# Nanobody substitutions against a VapC family toxin

The target is a type II toxin-antitoxin system VapC family toxin from Alphaproteobacteria.

Target sequence: MIVVDTSVWIDFIRAGGRASIEPFAELSEQLLLHDFVVGELALGNFRDRRSAFRKLAGVFPAPTASTRIVRELIETQRLHSTGIGYVDVHLLASTLLVEGGRLWTRDKRLGVVAGRLGIRAEIE

Starting nanobody, numbered sequentially along the chain: QVQLQESGGGLVQAGGSLRLSCAASGSDNNVLKETWYRQAPGKQREWVATMVLGIGPQYASSVEGRFTLSRDNAKNTVYLQMNSLKPEDTAVYYCNLLEGADNYWGQGTQVTVSS

All structures and outcomes here are computed predictions, not laboratory measurements.

1. When asparagine 30 to tyrosine and lysine 33 to methionine are introduced into the starting nanobody, predicted binding is greatly weakened. Binder Asn30 normally hydrogen-bonds to target Gln77, and binder Lys33 to the backbone of target Leu96 and Val98. Methionine's side chain cannot donate such bonds, a possible reason the mutant has no reliable pose. The starting design remains the template, meaning the best design so far, from which each mutant is made.

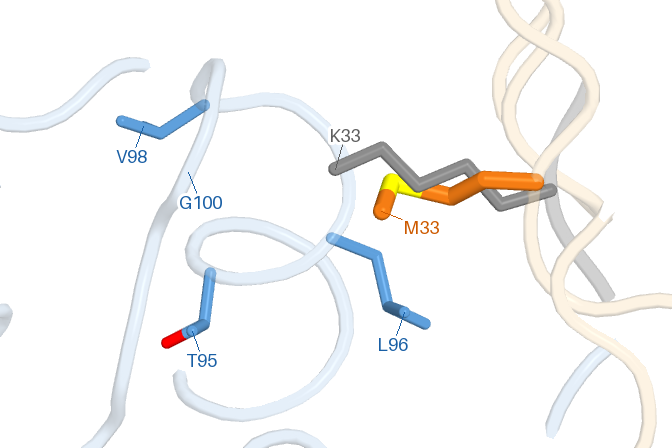
Lysine 33 to methionine, overlaid on the template pose, with the old side chain gray, the new orange, and target Thr95, Leu96, Val98 and Gly100 blue. Dashes in these pictures mark polar contacts in a single prediction; the text counts only contacts that most of the models share.

2. Changing threonine 50 to valine and leucine 53 to valine badly hurts predicted binding. In CDR2, Thr50 only grazes target Leu96, while binder Leu53 rests against target Glu72 and Leu73. A shorter valine may not reach that helix, though the mutant cannot be placed with confidence.

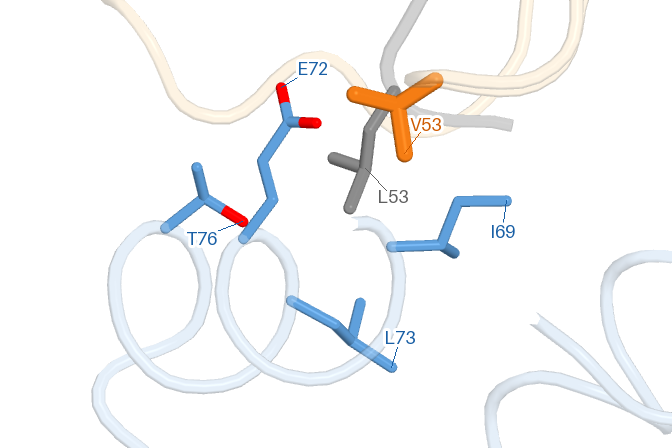
Leucine 53 to valine beside target Ile69, Glu72, Leu73 and Thr76.

3. For leucine 32 to arginine with glycine 56 to serine, the computed verdict is strongly detrimental. Leu32 in CDR1 lies against target Gln77, Leu96 and Leu117. Arginine gains a hydrogen bond to Gln77, but loses Leu96 and brings positive charge near target Arg116. These costs probably outweigh the serine's new contact with target Ile69.

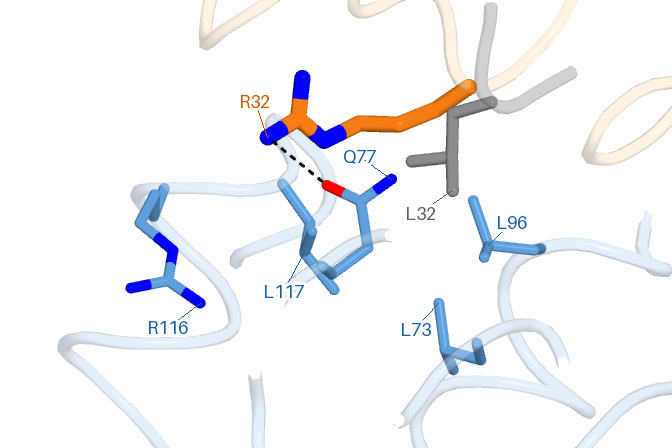
Leucine 32 to arginine among target Gln77, Leu96, Arg116 and Leu117.

4. When valine 52 to isoleucine and glutamine 58 to tryptophan enter the template, modelled binding is weakened. Both CDR2 positions keep their contacts, 52 with target Leu96 and Leu97 and 58 with Leu97, and tryptophan adds target Ile69. However, binder Lys33 loses its bond to target Val98, perhaps because the added bulk changes the fit.

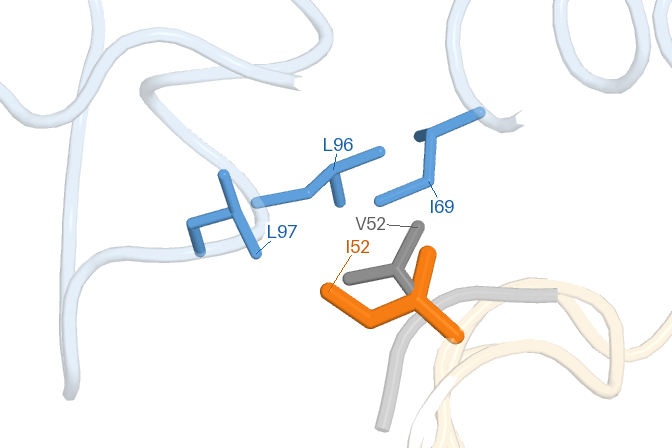
Valine 52 to isoleucine near target Ile69, Leu96 and Leu97.

5. Changing leucine 32 to methionine and isoleucine 55 to leucine severely hurts predicted binding. In the template, Leu32 meets target Gln77, Leu96 and Leu117, and Ile55 in CDR2 covers target Arg68, Ile69 and Glu72. Both replacements are hydrophobic, so shape may matter, but no dependable pose emerges to show how.

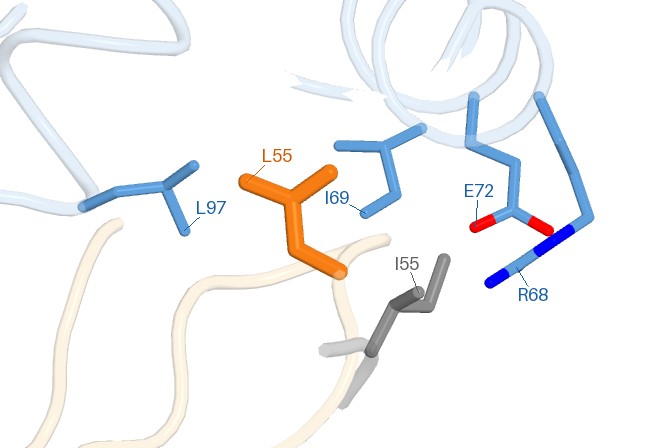
Isoleucine 55 to leucine beside target Arg68, Ile69, Glu72 and Leu97.

6. The mutant with glutamine 58 to phenylalanine and leucine 98 to arginine is predicted to bind less well. Phenylalanine keeps target Leu97 and adds Ile69. In CDR3, arginine replaces a glancing hydrophobic contact with hydrogen bonds to the backbone of target Leu117 and Gly118, but approaches target Arg102. Repulsion may contribute, as may the lost bond between binder Lys33 and target Val98.

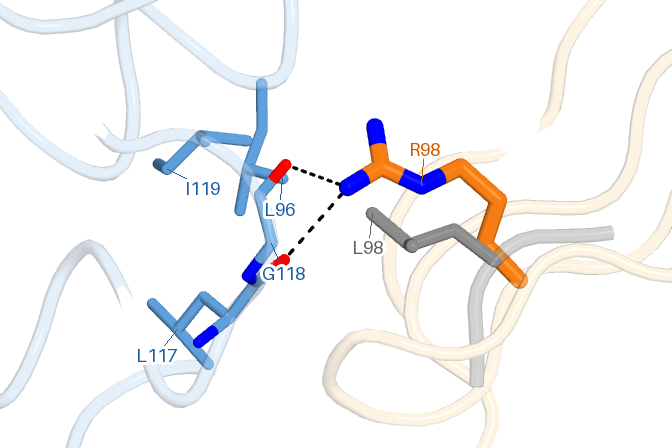
Leucine 98 to arginine near target Leu96, Leu117, Gly118 and Ile119.

7. When asparagine 30 to histidine, glycine 54 to lysine and alanine 101 to proline are introduced, predicted binding is improved. Binder His30 now bonds to target Gln77 through a backbone group. Binder position 54 still has no lasting contact, and Pro101 in CDR3 skims target Gly115 to Gly118 as alanine does. These contacts do not explain the gain, though proline may stiffen the loop. All three substitutions join the template.

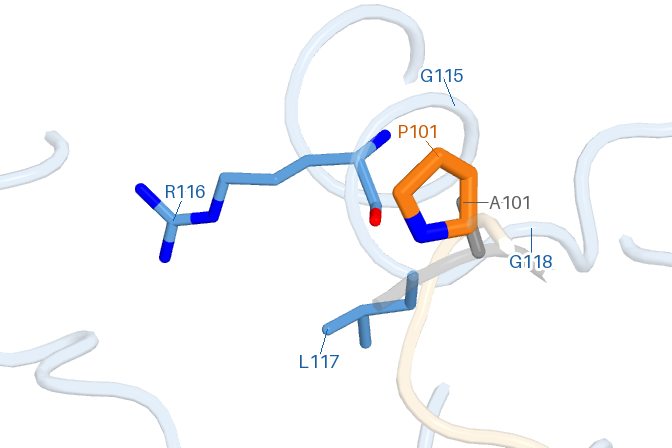
Alanine 101 to proline beside target Gly115, Arg116, Leu117 and Gly118.

8. Changing valine 52 to phenylalanine and glycine 100 to proline sharply reduces expected binding. The ring adds target Ile69 and Leu73 to valine's contacts, and proline presses on target Leu117, which glycine only brushes. The pose shifts, gaining framework contacts while binder His30 loses its bond to target Gln77, binder Leu32 leaves target Leu117, and binder Lys33 loses its bond to target Val98. The extra packing seems a poor trade for these CDR1 contacts.

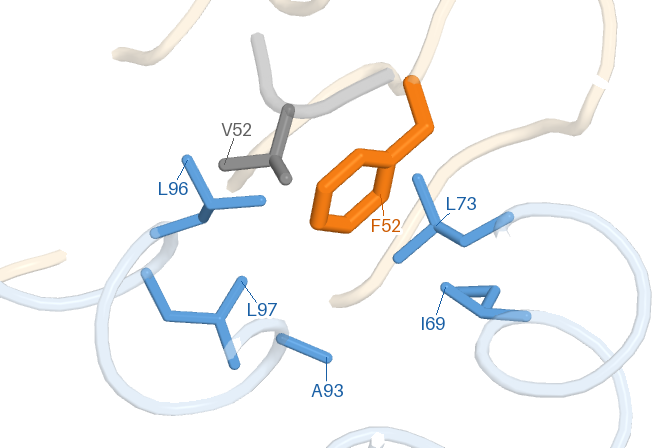
Valine 52 to phenylalanine among target Ile69, Leu73, Leu96 and Leu97.

9. For valine 31 to proline with glutamine 58 to leucine, the computed verdict is beneficial. Binder position 31 gives up a faint contact with target Gln77, while binder position 58 stays against target Leu97. Leucine plausibly suits that nonpolar neighbour better than glutamine, and proline may steady CDR1. Both substitutions are carried forward.

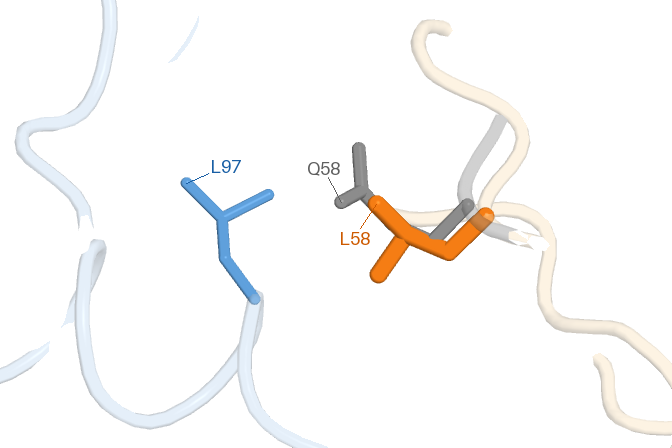
Glutamine 58 to leucine beside target Leu97.

10. With histidine 30 to leucine and leucine 98 to isoleucine introduced, predicted binding is much weaker. Binder His30 lies on target Thr76 besides bonding to Gln77, and binder Leu98 grazes target Leu96, Leu117 and Ile119. Leucine may suit the polar site poorly, but the mutant's pose is too uncertain to tell.

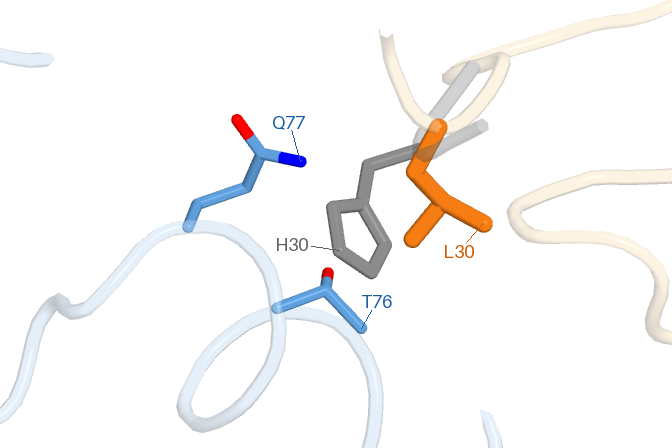
Histidine 30 to leucine near target Thr76 and Gln77.

11. Changing isoleucine 55 to leucine and proline 101 to serine greatly hurts modelled binding. Leucine retains target Arg68, Ile69 and Glu72. Serine sits more closely on target Arg116 than proline does, adding a hydrogen bond between the backbones. The contacts leave the drop unexplained; lost CDR3 rigidity is one possibility.

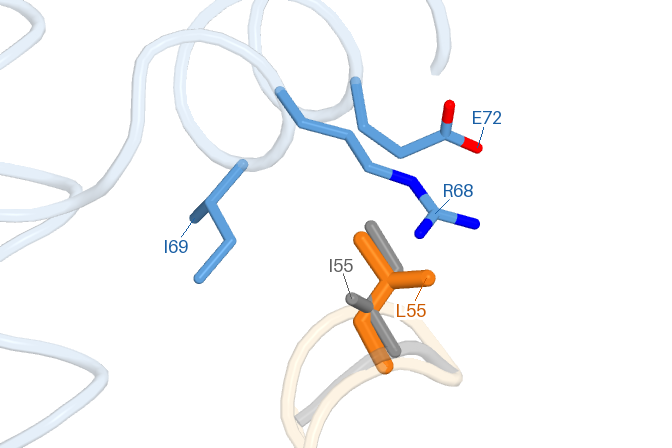
Isoleucine 55 to leucine beside target Arg68, Ile69 and Glu72.

12. Pairing isoleucine 55 to leucine with glycine 56 to lysine is predicted to be beneficial. Leucine keeps target Arg68 and Glu72 but leaves Ile69. Where glycine has no stable contact, lysine lies against target Ile69 and Leu97, probably using its hydrocarbon stem. Mutant 11 shares the leucine, so the difference between them lies at binder positions 56 and 101. This mutant becomes the template.

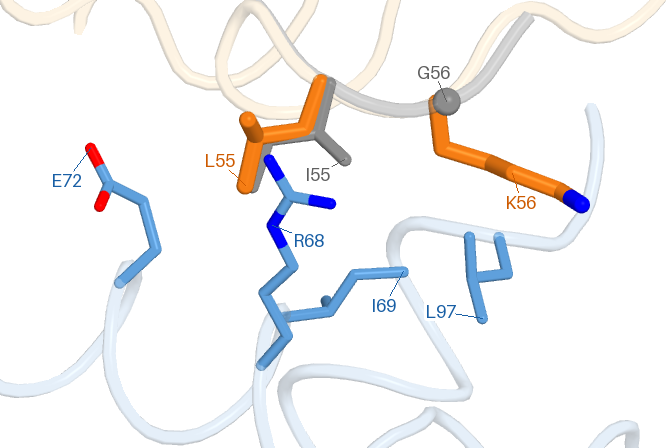
Isoleucine 55 to leucine and glycine 56 to lysine near target Arg68, Ile69, Glu72 and Leu97.

13. When leucine 53 to tryptophan, leucine 55 to arginine and proline 101 to threonine are introduced, predicted binding falls steeply. The two template leucines cover target Leu73, Arg68 and Glu72. Tryptophan may crowd this helix, arginine may repel Arg68, and threonine may loosen CDR3, but there is no trustworthy pose to check.

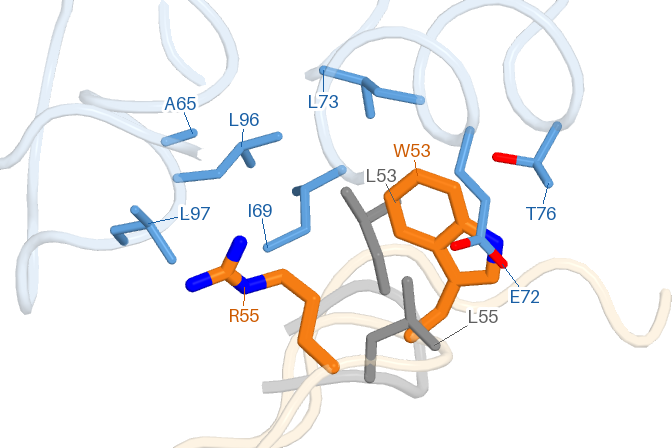
Leucine 53 to tryptophan and leucine 55 to arginine near target Ile69, Glu72 and Leu73.

14. Changing leucine 32 to histidine, lysine 33 to leucine and leucine 53 to valine badly hurts expected binding. The mutant's placement is unresolved. It lacks the amine that can bond to the backbone of target Leu96 and Val98, and probably covers target Leu73, Leu96 and Leu117 less well.

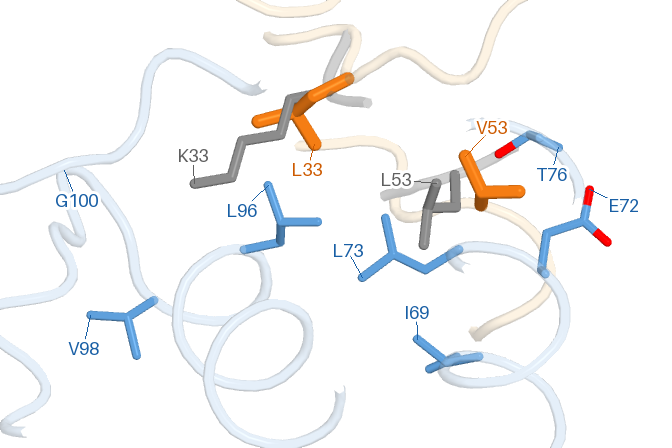
Lysine 33 to leucine and leucine 53 to valine, overlaid on the template pose, with target Leu73, Leu96 and Val98.

15. For leucine 55 to tryptophan with leucine 98 to isoleucine, the computed verdict is strongly detrimental. Tryptophan may be too large for leucine's place against target Arg68 and Glu72. Alternatively, isoleucine may fit poorly in CDR3 near target Leu117, since mutant 10 shares it and likewise lacks a reliable pose.

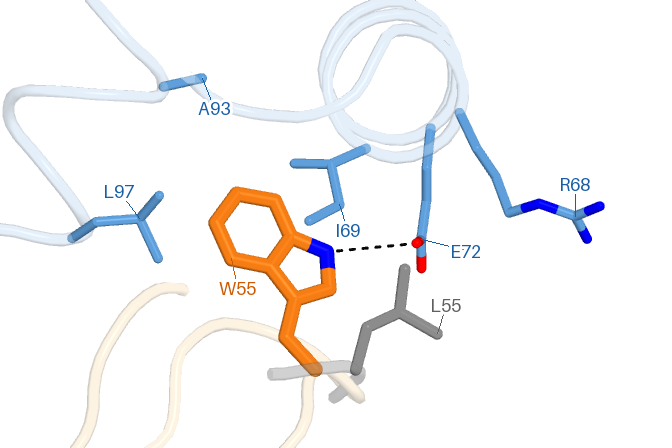
Leucine 55 to tryptophan among target Arg68, Ile69, Glu72 and Leu97.

16. When valine 52 to leucine, lysine 56 to arginine and proline 101 to threonine enter the template, modelled binding is greatly weakened. Leucine keeps target Leu96 and Leu97, arginine loses target Ile69, and threonine only brushes target Arg116. Binder His30 and Lys33 lose their hydrogen bonds to the target. As in mutants 4 and 8, a larger residue at 52 may unseat CDR1.

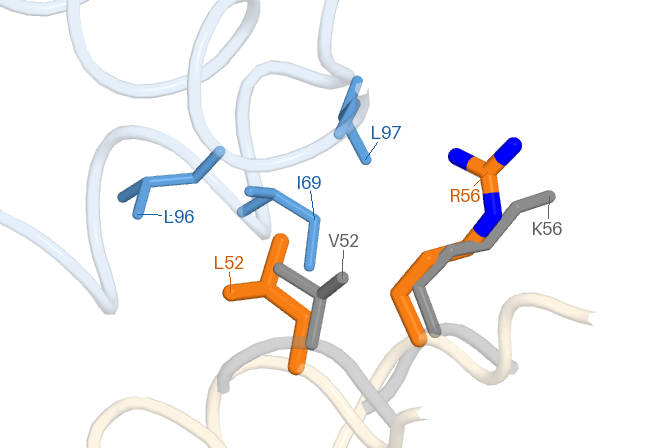
Valine 52 to leucine and lysine 56 to arginine near target Ile69, Leu96 and Leu97.

17. Changing leucine 32 to valine and lysine 33 to glycine severely hurts predicted binding. The nanobody docks differently: valine meets target Ile69 and Leu97 instead of Gln77, Leu96 and Leu117, and glycine merely grazes Ile69, with lysine's hydrogen bonds gone. The original pair appears to set the binder's orientation.

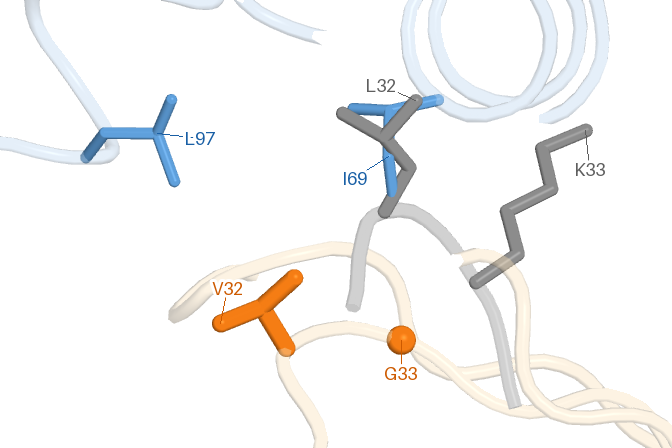
Leucine 32 to valine and lysine 33 to glycine, with the template overlaid on the new pose, beside target Ile69 and Leu97.

18. Combining threonine 50 to asparagine with leucine 55 to arginine is predicted to be highly detrimental. Binder position 50 loses a slight contact with target Glu99. Arginine turns leucine's packing on target Glu72 into a salt bridge, but sits beside the like-charged target Arg68. Binder Leu53 gains target Ile69 and Glu72, yet binder Lys56 and Leu58 leave target Leu97 and binder His30 loses its hydrogen bond, apparently the greater cost.

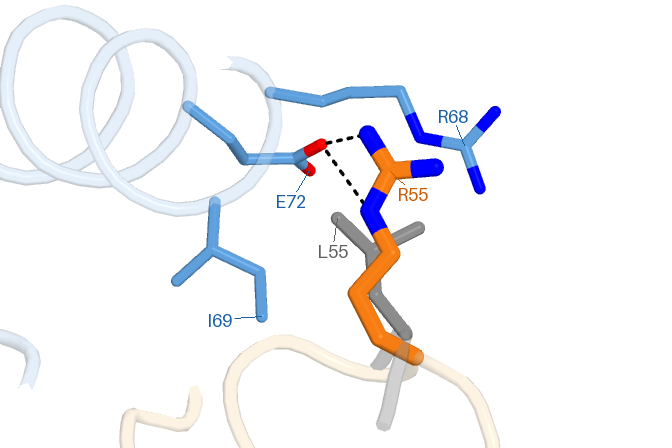
Leucine 55 to arginine beside target Arg68, Ile69 and Glu72.

19. When histidine 30 to phenylalanine and leucine 32 to asparagine are introduced, predicted binding is far weaker. No convincing pose is found. In the template arrangement, a nonpolar ring would face target Thr76 and Gln77 and a polar amide would face target Leu96 and Leu117, both plausible mismatches.

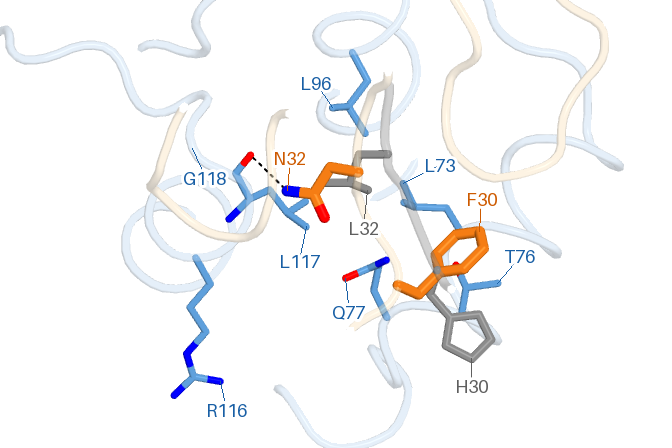
Histidine 30 to phenylalanine and leucine 32 to asparagine near target Thr76, Gln77, Leu96 and Leu117.

The best design is mutant 12, which also carries the substitutions of mutants 7 and 9. Its interface is confidently modelled, and its predicted binding is far better than that of the starting nanobody.

Final sequence: QVQLQESGGGLVQAGGSLRLSCAASGSDNHPLKETWYRQAPGKQREWVATMVLKLKPLYASSVEGRFTLSRDNAKNTVYLQMNSLKPEDTAVYYCNLLEGPDNYWGQGTQVTVSS

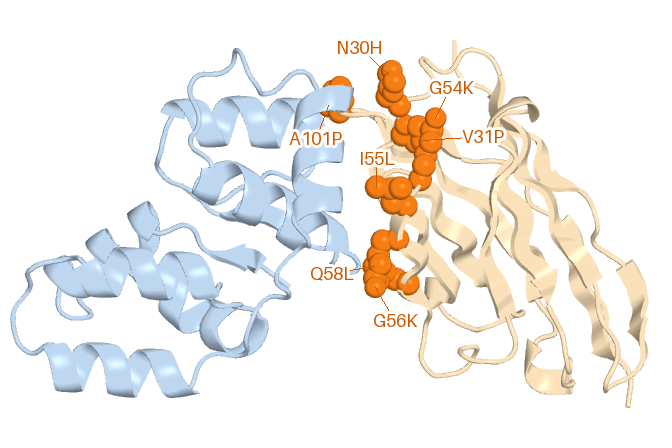
The final complex, with the target pale blue, the binder pale orange and side chains that differ from the start as orange spheres.

The predictions favor a binder that covers the target's hydrophobic Ile69, Leu73, Leu96, Leu97 and Leu117 and makes hydrogen bonds around them. In CDR1, this means a polar residue such as His30 by target Thr76 and Gln77, aliphatic Leu32 on target Leu96 and Leu117, and Lys33 bonding to the backbone of target Leu96 and Val98. In CDR2, it means compact Val52 on target Leu96 and Leu97, leucines at 53 and 55 along the helix bearing target Arg68, Glu72 and Leu73, and the hydrocarbon chains of binder Lys56 and Leu58 against target Leu97. Framework Trp47 bonds to target Glu99, and binder prolines 31 and 101 may support the loops.

No substitution is tested alone, so individual preferences are inferred. The predictions argue against replacing binder Leu32, Lys33, Leu53 or Leu98, enlarging position 52, placing arginine near target Arg68, Arg102 or Arg116, and adding contacts at the expense of the CDR1 hydrogen bonds.